The target was a DUF6455 domain-containing protein from Gemmobacter, possibly a single domain of it: MLANPRTQAHIQLMTRMARVVGADLDHLGDAEWSVALERCCACANPGSCEDWLDDNSDGAPQPPRFCPNRKLMTAAAG

The starting binder was an antibody Fv: VH: EVKLVESGGGLVAPGGSLKLSCAASGFTFSDYAMSWVRQTPEKRLEWVAYISPFDSEEYYPDTVKGRFTISRDNAKNTLYLQMSSLKSEDTAIYYCIRVARKSSYWGQGTTLTVSS VL: DVLMTQTPLSLPVSLGDQASISCRSSQTLYYNPYFIGLEWYLQKPGQSPKLLIYRVSNRASGVPDRFSGSGSGTDFTLKISRVEAEDLGVYYCFQSLHYPATFGGGTKLEIK

Structure prediction before any mutation:
């Protein structure tokens, strides 16, 4: 995986979201991971994502509705 | 099966240009970031270019920035490397790479020789 | 740029020996549990490099369990518990955390 500042920031948001909703992303295959990361990188709401994560640091049952990985995170929480 | 086949290498004079291609098959090309890595005659490996799955972001080391351009055509499942202002230190085998978190698939390589 | 220093440069072994290859980075390679930027590759004679180990210690698909990776921070080790003929070639460590991504200089595993 190639290091660059934008990819690292989005990996951080994605991993924070997984922790908040109880999803285990380590079980994702490479295709699912690549698609999830690209969705996060293309997301129009990174500031709203950070705000939501700060507000829900103790946990939440699912990601916010604007999260492009909402279904993926919900499936990975089971 | 994942398959990556590079082509377009050859002999070029210093200052010249050349475009490499990499034909991809056996996976959904648009899902993956792609990269080029070169291996010098001294067997050193050097990263030279990276492109995101939807070609929205491209990255290069300073050694090639401004001279090399990575691009992709997701409809044709093809990765490209346009090289210009070539120098003798660009002589290498160039590998096309499918980048992923748990895997890294390399083609067989295509050889560029930059010589007077 | 992050310097990746491999030792030894050449490692002569007998078949069945344990082999150990060191890689030291000039900066830490840890970012978070999903992104630890240290990989190991093997290039067999006449072939392109192939991934052996990702994220320090995880074997890539199809890699035998005689290969193990370990380390943290800036010091990393690849071990082969019992060397087989198919293990011969050049081993490279690779960091992908710091821009630009960089490789070690290689360690040639060869028969005595």
């Amino acid at each position: 995986m190639l290091a660059n500042p934008r990819t690292q920031a989005h990996i951080q948001l994605m991993t924070r979201m997984a922790r908040v909703v109880g999803a285990d992303l380590d079980h994702l295959g490479d295709a699912e991971w690549s698609v999830a990361l690209e969705r996060c990188c293309a997301c129009a709401n990174p500031g709203s994502c950070e705000d939501w994560l700060d507000d829900n640091s103790d946990g939440a049952p699912q990601p916010p509705r604007f999260c492009p990985n909402r279904k993926l995170m919900t499936a990975a929480a089971g | 099966e994942v398959k990556l086949v590079e082509s377009g290498g050859g002999l070029v004079a210093p200052g010249g240009s050349l475009k490499l291609s990499c034909a991809a098959s056996g996976f959904t090309f648009s899902d993956y970031a792609m990269s080029w890595v070169r291996q010098t005659p001294e067997k050193r490996l050097e990263w030279v270019a990276y492109i995101s799955p939807f070609d929205s972001e491209e990255y290069y080391p300073d050694t090639v920035k401004g001279r090399f351009t990575i691009s992709r055509d997701n409809a044709k499942n093809t990765l490209y490397l346009q090289m210009s202002s070539l120098k003798s230190e660009d002589t290498a085998i160039y590998y096309c790479i499918r980048v992923a978190r748990k895997s890294s698939y390399w083609g067989q390589g295509t050889t560029l020789t930059v010589s007077s | 740029d992050v310097l990746m220093t491999q030792t030894p440069l050449s490692l002569p072994v007998s078949l069945g020996d344990q082999a150990s290859i060191s890689c030291r980075s000039s900066q830490t390679l840890y970012y978070n549990p999903y992104f630890i930027g240290l990989e190991w590759y093997l290039q067999k004679p006449g072939q392109s490099p192939k991934l052996l180990i990702y994220r320090v210690s995880n074997r890539a698909s199809g890699v035998p369990d005689r290969f193990s990776g370990s380390g943290s921070g800036t010091d990393f080790t690849l071990k082969i518990s019992r060397v087989e003929a198919e293990d011969l070639g050049v081993y490279y460590c690779f960091q992908s955390l710091h821009y630009p991504a960089t490789f070690g200089g290689g360690t040639k595993l060869e028969i005595k």

The prefixes H: and L: mark the binder's heavy and light chains, and residues without a prefix belong to the target. Numbering is sequential along each chain.

The site combined the target's N-terminal loop, beginning at Met1 and Leu2, with neighbouring helices. It offered nonpolar surface at Ile11, Leu25 and Trp33, and acidic groups at Asp26, Asp30 and Glu38. All structures and changes in binding came from computation, not experiment. Each design was made from, and compared with, the best one so far, called the incumbent.

## Design 1

H:Arg101Lys + L:Ser96Gly ranked far worse than the starting antibody. H:Arg101, in CDR-H3, had lain against Met1 and Trp33 and formed a salt bridge with Asp26. L:Ser96, in CDR-L3, had hydrogen-bonded to the backbone of Met1 and Ala3. Lysine keeps arginine's charge but lacks its flat guanidinium group, and glycine loosens a loop. Either could have mattered, but the variant gave no reliable model of the complex.

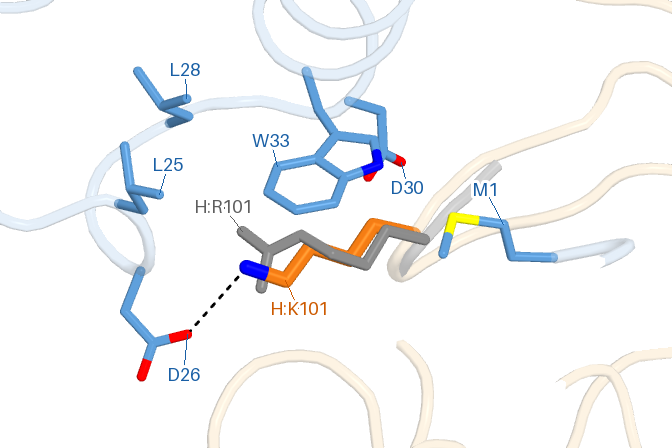
H:Arg101Lys near Met1, Asp26 and Trp33, with the old side chain gray, the new one orange and target residues blue. The close-ups each come from a single predicted structure, whose polar contacts are dashed; the discussion ignores those that don't recur across predictions.

## Design 2

H:Arg101Leu + L:Tyr34Lys produced a large predicted loss. Leucine cannot pair with Asp26 as arginine had. In CDR-L1, L:Tyr34 had covered Thr15, Leu25, Asp26 and Trp33, a partly nonpolar patch that may suit a charged lysine poorly. The new pose was too uncertain to check either explanation.

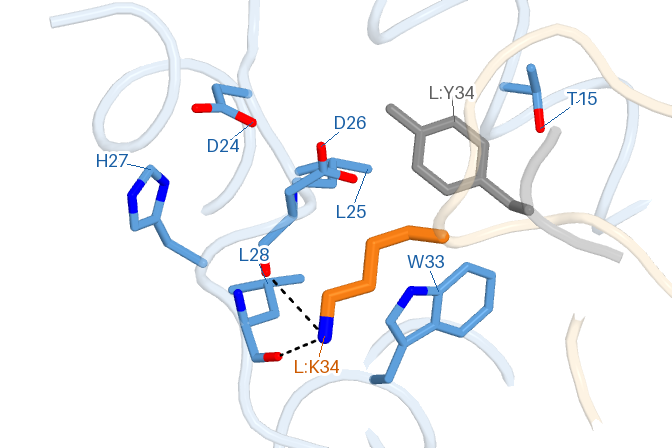
L:Tyr34Lys among Thr15, Leu25, Asp26 and Trp33.

## Design 3

H:Ser103Arg underperformed the incumbent in silico. This CDR-H3 serine had hydrogen-bonded to Asp30 through both its backbone and its side chain. Arginine might seem a natural partner for an aspartate, but its length probably did not fit where a short hydroxyl had. No dependable pose emerged to confirm this.

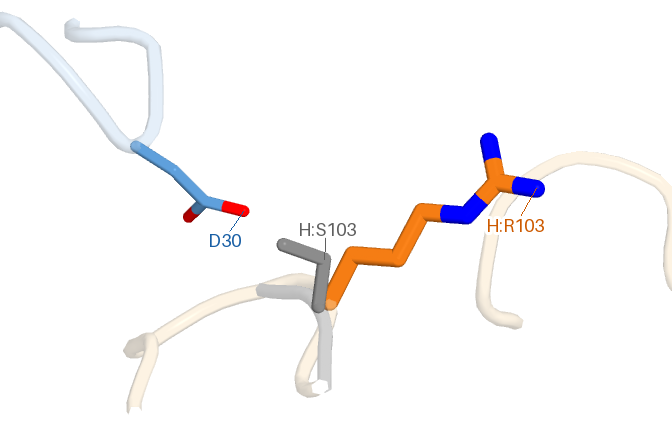
H:Ser103Arg beside Asp30.

## Design 4

For H:Tyr59Arg + L:Leu97Phe, the predicted effect was strongly negative. H:Tyr59, in CDR-H2, had rested on Asn4 and hydrogen-bonded to it, while L:Leu97, in CDR-L3, had only grazed Ala3 and Gln8. New charge or extra bulk near the N-terminal loop may have been unwelcome, though the variant could not be placed with confidence.

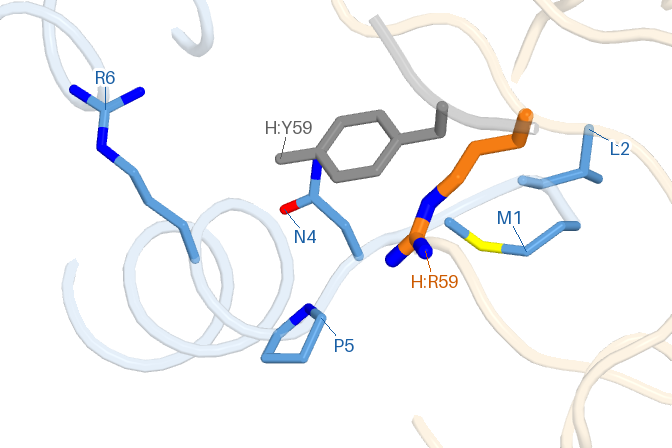
H:Tyr59Arg near Asn4, Pro5 and Arg6.

## Design 5

H:Tyr50Phe + H:Ser56Asn was predicted to bind much more weakly. Both sat in CDR-H2, where H:Tyr50 had packed against Leu2 and H:Ser56 had made marginal contact with Glu38. The edits looked mild, removing a hydroxyl and slightly enlarging a polar group. The old contacts did not explain so large a loss, and the new ones were unresolved.

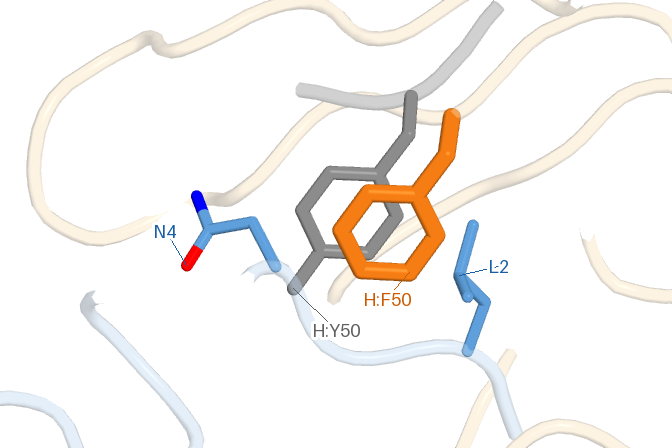
H:Tyr50Phe beside Leu2 and Asn4.

## Design 6

H:Pro53Ala + L:Ser96Trp ranked worse, and the starting antibody remained the incumbent. H:Pro53, in CDR-H2, had leaned on Glu38. Alanine may have relaxed that loop, or tryptophan may have crowded the backbone of Met1 and Ala3, which L:Ser96 had held. The model left the binding arrangement uncertain.

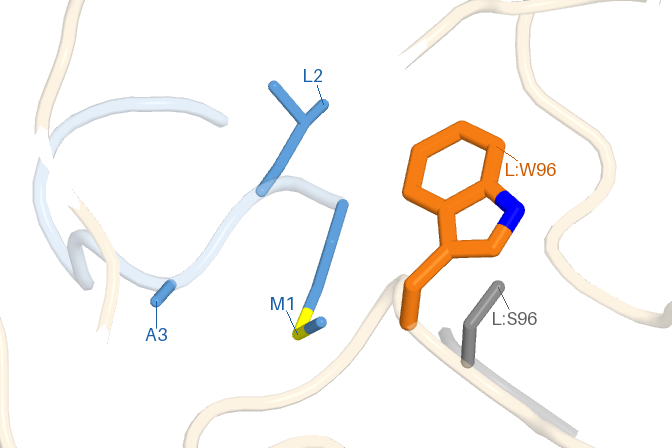
L:Ser96Trp next to Met1, Leu2 and Ala3.

## Design 7

H:Asp31Lys + L:Tyr31Leu outperformed the incumbent in silico, and both edits were carried forward. In CDR-H1, H:Asp31 had touched Val35, whereas the lysine formed a salt bridge with Glu38 and used its backbone to hydrogen-bond to Ser34. A positive charge plausibly suited this acidic helix.

In CDR-L1, the leucine lay against Gln12, replacing the tyrosine's packing and hydrogen bond at Gln8. Elsewhere, H:Tyr50 gained contact with Ala3 and Asn4, while H:Glu57 lost its salt bridge to Arg6. Neither edit could be credited alone.

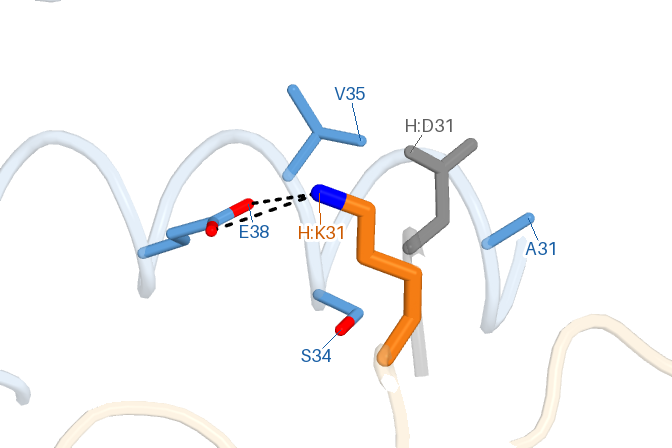
H:Asp31Lys near Ser34, Val35 and Glu38.

## Design 8

L:Arg55Ser ranked about level with the new incumbent and was not kept. The CDR-L2 arginine had formed a salt bridge with Asp26, and serine made no lasting contact. That bridge appeared dispensable, perhaps because CDR-H3 also engaged Asp26. The H:Lys31 bridge to Glu38 vanished too, as heavy-chain packing shifted.

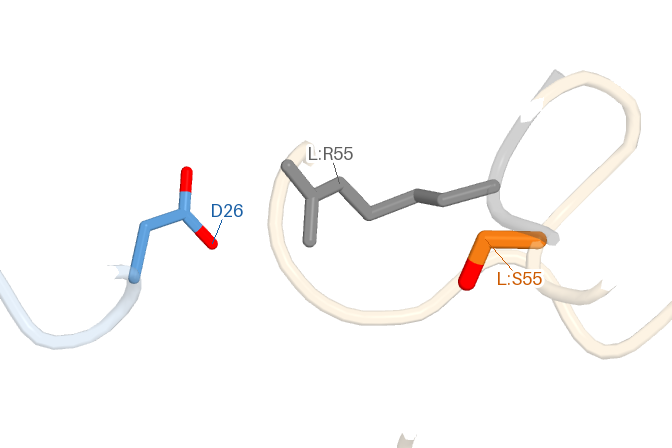
L:Arg55Ser near Asp26.

## Design 9

H:Tyr59Leu + L:Tyr99Gln left predicted binding essentially unchanged, so the incumbent stayed. Leucine preserved the packing against Asn4 and Pro5, and glutamine, in CDR-L3, still met Pro5. Neither contact seemed to require an aromatic ring.

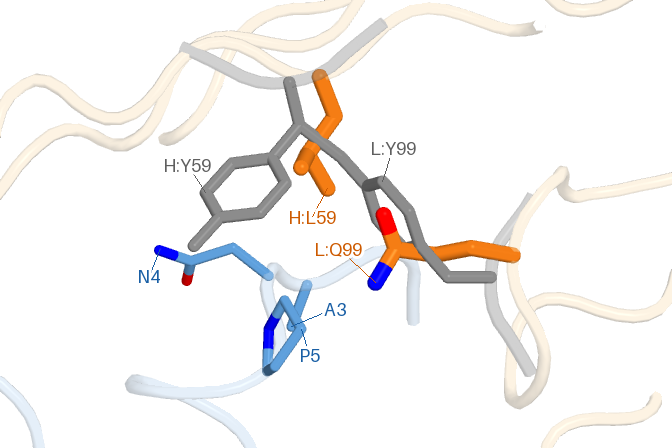
H:Tyr59Leu + L:Tyr99Gln around Ala3, Asn4 and Pro5.

## Design 10

H:Phe54Ser + L:Leu31Tyr brought a predicted loss. H:Phe54, in CDR-H2, had spread across Leu37, Glu38 and Cys41, and serine exchanged that packing for hydrogen bonds to Glu38. The restored L:Tyr31 found no steady partner where leucine had met Gln12, and H:Lys31 lost its bonds to Ser34 and Glu38. Surface hydrogen bonds compete with water, so the new ones may not have repaid the packing lost at the two edited positions.

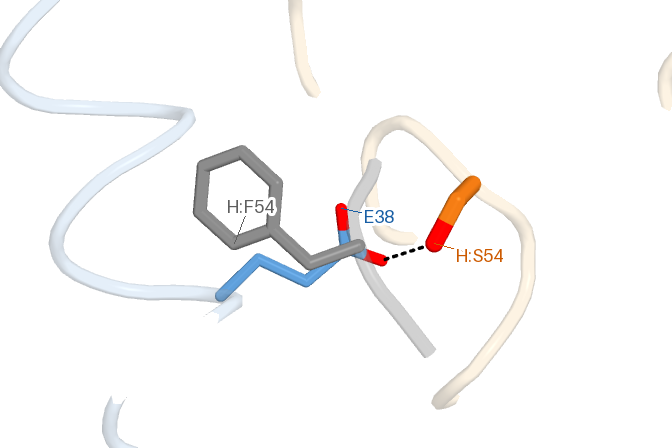
H:Phe54Ser beside Glu38, with the old binder laid onto the new pose.

## Design 11

H:Tyr59Phe made little difference in silico and was set aside. The ring still lay on Asn4, though no longer on Pro5. H:Glu57 regained its bridge to Arg6 as H:Lys31 lost its own to Glu38. Together with design 9, this suggested that the tyrosine hydroxyl was optional here.

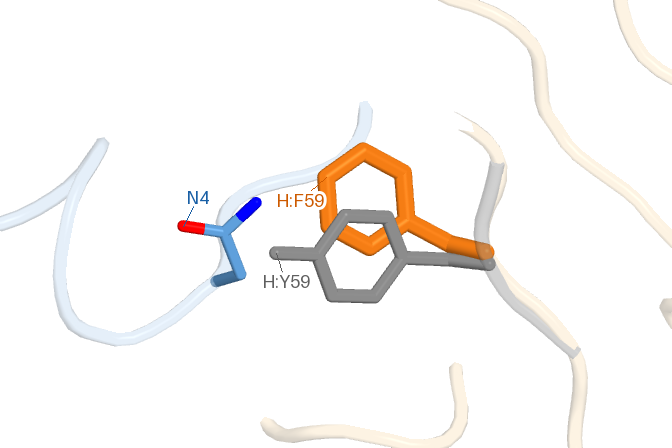
H:Tyr59Phe beside Asn4, with the old binder superposed on the new pose.

## Design 12

H:Glu57Asp + L:Tyr99His ranked far below the incumbent. H:Glu57, in CDR-H2, had hydrogen-bonded to Asn4, and L:Tyr99 had rested on Pro5. The shorter aspartate may have failed to reach its partner, or histidine may have fitted poorly where glutamine had been tolerated. Without a trustworthy pose, the size of the loss went unexplained.

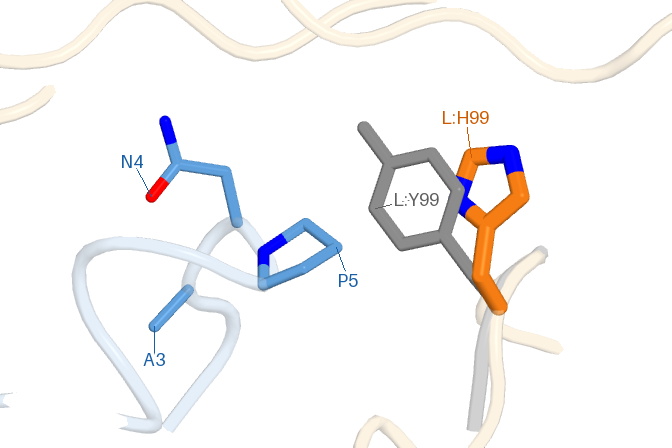
L:Tyr99His near Ala3, Asn4 and Pro5, with the variant laid onto the incumbent's pose.

## Design 13

L:Phe35Arg + L:Arg55Ile underperformed by a wide margin in silico. L:Phe35, in CDR-L1, had nestled against Met1 and Ile11, nonpolar neighbours likely to disfavor a charge. Isoleucine removed the L:Arg55 bridge to Asp26, a loss tolerated in design 8, but its branched shape could have carried a separate cost. The complex could not be modelled reliably.

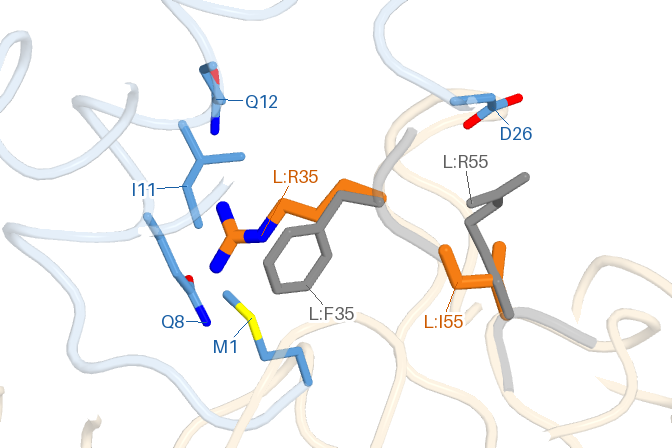
L:Phe35Arg + L:Arg55Ile near Met1, Ile11 and Asp26, with the variant superposed on the incumbent's pose.

## Design 14

H:Pro53Leu + L:Pro33Glu was predicted to bind more tightly and became the incumbent. Neither proline had kept steady contact in the previous incumbent. The new CDR-L1 glutamate formed a salt bridge with Arg19, while H:Leu53 only brushed Ser34 and Glu38. L:Leu31 gained packing against Gln8 and Ile11, and H:Lys31 gave up its bonds to Ser34 and Glu38. The new charge pair offered one explanation, but replacing either rigid proline could also have let a loop settle better.

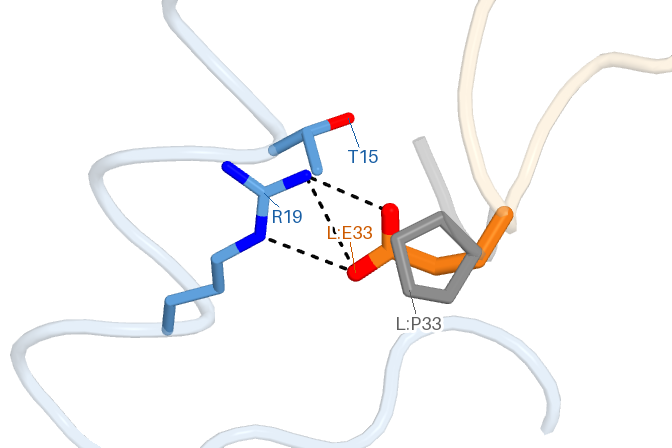
L:Pro33Glu near Thr15 and Arg19.

## Design 15

The predicted effect of L:Tyr34Gln + L:Ser96Glu was negative. L:Tyr34 had covered Thr15, Leu25, Asp26 and Trp33 and hydrogen-bonded to the Leu25 backbone, whereas glutamine retained only Thr15. L:Glu96 kept the bonds to Met1 and Ala3 and added one to the Leu2 backbone. Lost packing, or the cost of confining a carboxylate, may have outweighed that addition.

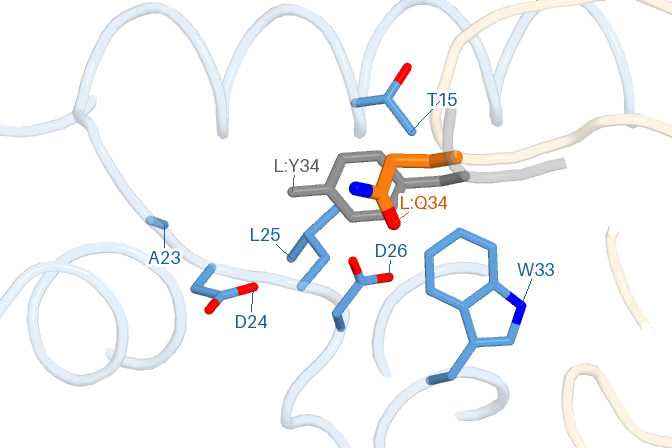
L:Tyr34Gln among Thr15, Leu25, Asp26 and Trp33.

## Design 16

H:Ala100Asn + H:Arg101Leu ranked worse than the incumbent. In CDR-H3, asparagine kept the alanine's contact with Asp30 and added a hydrogen bond to Ser34. Leucine still met Trp33 but lost the salt bridge to Asp26. This fitted a preference for arginine's combination of charge and flat surface, as did designs 1 and 2, although each included a second edit.

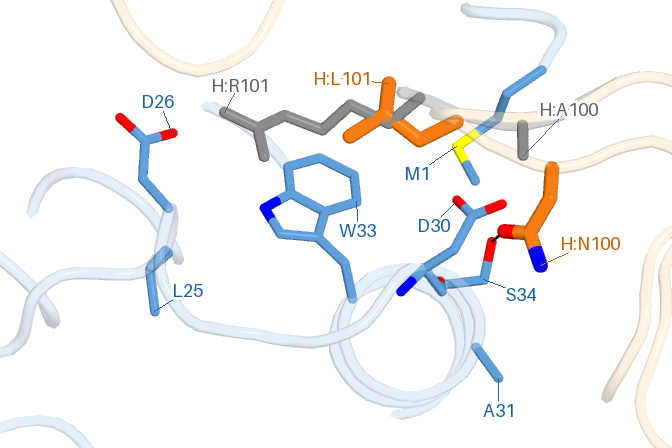
H:Ala100Asn + H:Arg101Leu near Asp26, Asp30, Trp33 and Ser34.

## Design 17

H:Tyr32Phe + L:Tyr34Met roughly matched the incumbent in silico and was not adopted. In CDR-H1, phenylalanine packed against Asp30 and Ala31, which the tyrosine had scarcely reached. L:Met34 lost the hydrogen bond to Leu25 but, unlike glutamine, still covered Thr15, Leu25, Asp26 and Trp33. Nonpolar coverage of this patch therefore seemed more important than the hydroxyl.

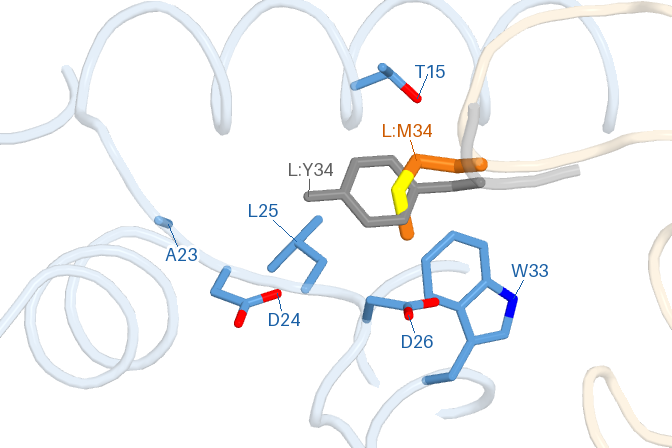
L:Tyr34Met among Thr15, Leu25, Asp26 and Trp33.

## Design 18

H:Ala33Tyr gave a predicted gain and was kept. The CDR-H1 alanine had made no persistent contact, whereas tyrosine reached Met1 and Ser34 and hydrogen-bonded to Glu38. Its neighbours also gained packing, H:Lys31 against Ala31 and Val35, and H:Tyr32 against Ala31. This lone edit earned the credit, probably because its ring filled space between the target's N-terminus and acidic helix while its hydroxyl found a partner.

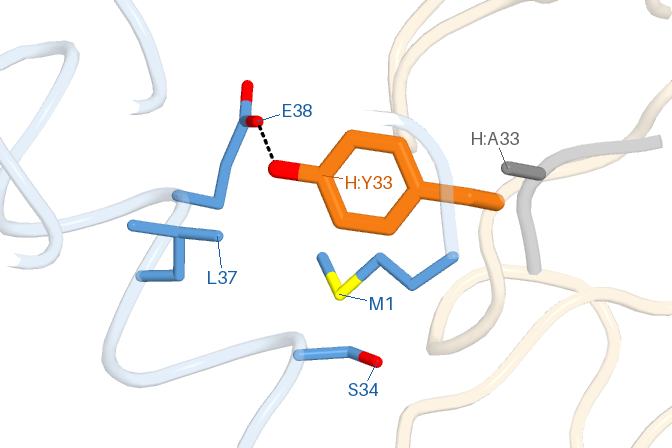
H:Ala33Tyr among Met1, Ser34, Leu37 and Glu38.

## The resulting antibody

Design 18 was the best overall and ranked far better than the start, with a confidently predicted interface. It carried H:Asp31Lys + H:Ala33Tyr + H:Pro53Leu + L:Tyr31Leu + L:Pro33Glu.

Its sequence was: VH: EVKLVESGGGLVAPGGSLKLSCAASGFTFSKYYMSWVRQTPEKRLEWVAYISLFDSEEYYPDTVKGRFTISRDNAKNTLYLQMSSLKSEDTAIYYCIRVARKSSYWGQGTTLTVSS VL: DVLMTQTPLSLPVSLGDQASISCRSSQTLYLNEYFIGLEWYLQKPGQSPKLLIYRVSNRASGVPDRFSGSGSGTDFTLKISRVEAEDLGVYYCFQSLHYPATFGGGTKLEIK

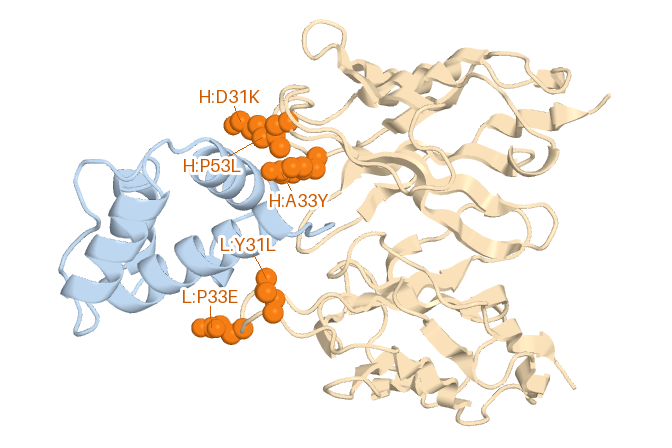
The final complex, with the target pale blue, the binder pale orange and side chains that differ from the start as orange spheres.

## What this target wanted

The predictions favored a binder that enclosed the target's N-terminus, with aromatic side chains at H:Trp47, H:Tyr50 and L:Phe35 and a small polar one at L:Ser96. The clearest single improvement was H:Tyr33, which linked Met1 to the helix bearing Ser34 and Glu38. Around Asp26, Asp30 and Trp33, they favored keeping H:Arg101, the short hydroxyl of H:Ser103, and a large, mostly nonpolar residue such as L:Tyr34 or L:Met34.

Gains also accompanied charges that complemented the target, H:Lys31 near the acidic helix and L:Glu33 opposite Arg19. Each arrived with a leucine edit, however, and the lysine's salt bridge did not persist. There was some latitude at L:Arg55, which accepted serine, and at H:Tyr59, which accepted phenylalanine or leucine.

The predictions argued against putting charges on nonpolar patches, enlarging the closely bonded serines, or trading broad packing for an extra hydrogen bond. Most of those warnings rested on paired edits, and even conservative-looking pairs near the N-terminal loop brought large predicted losses.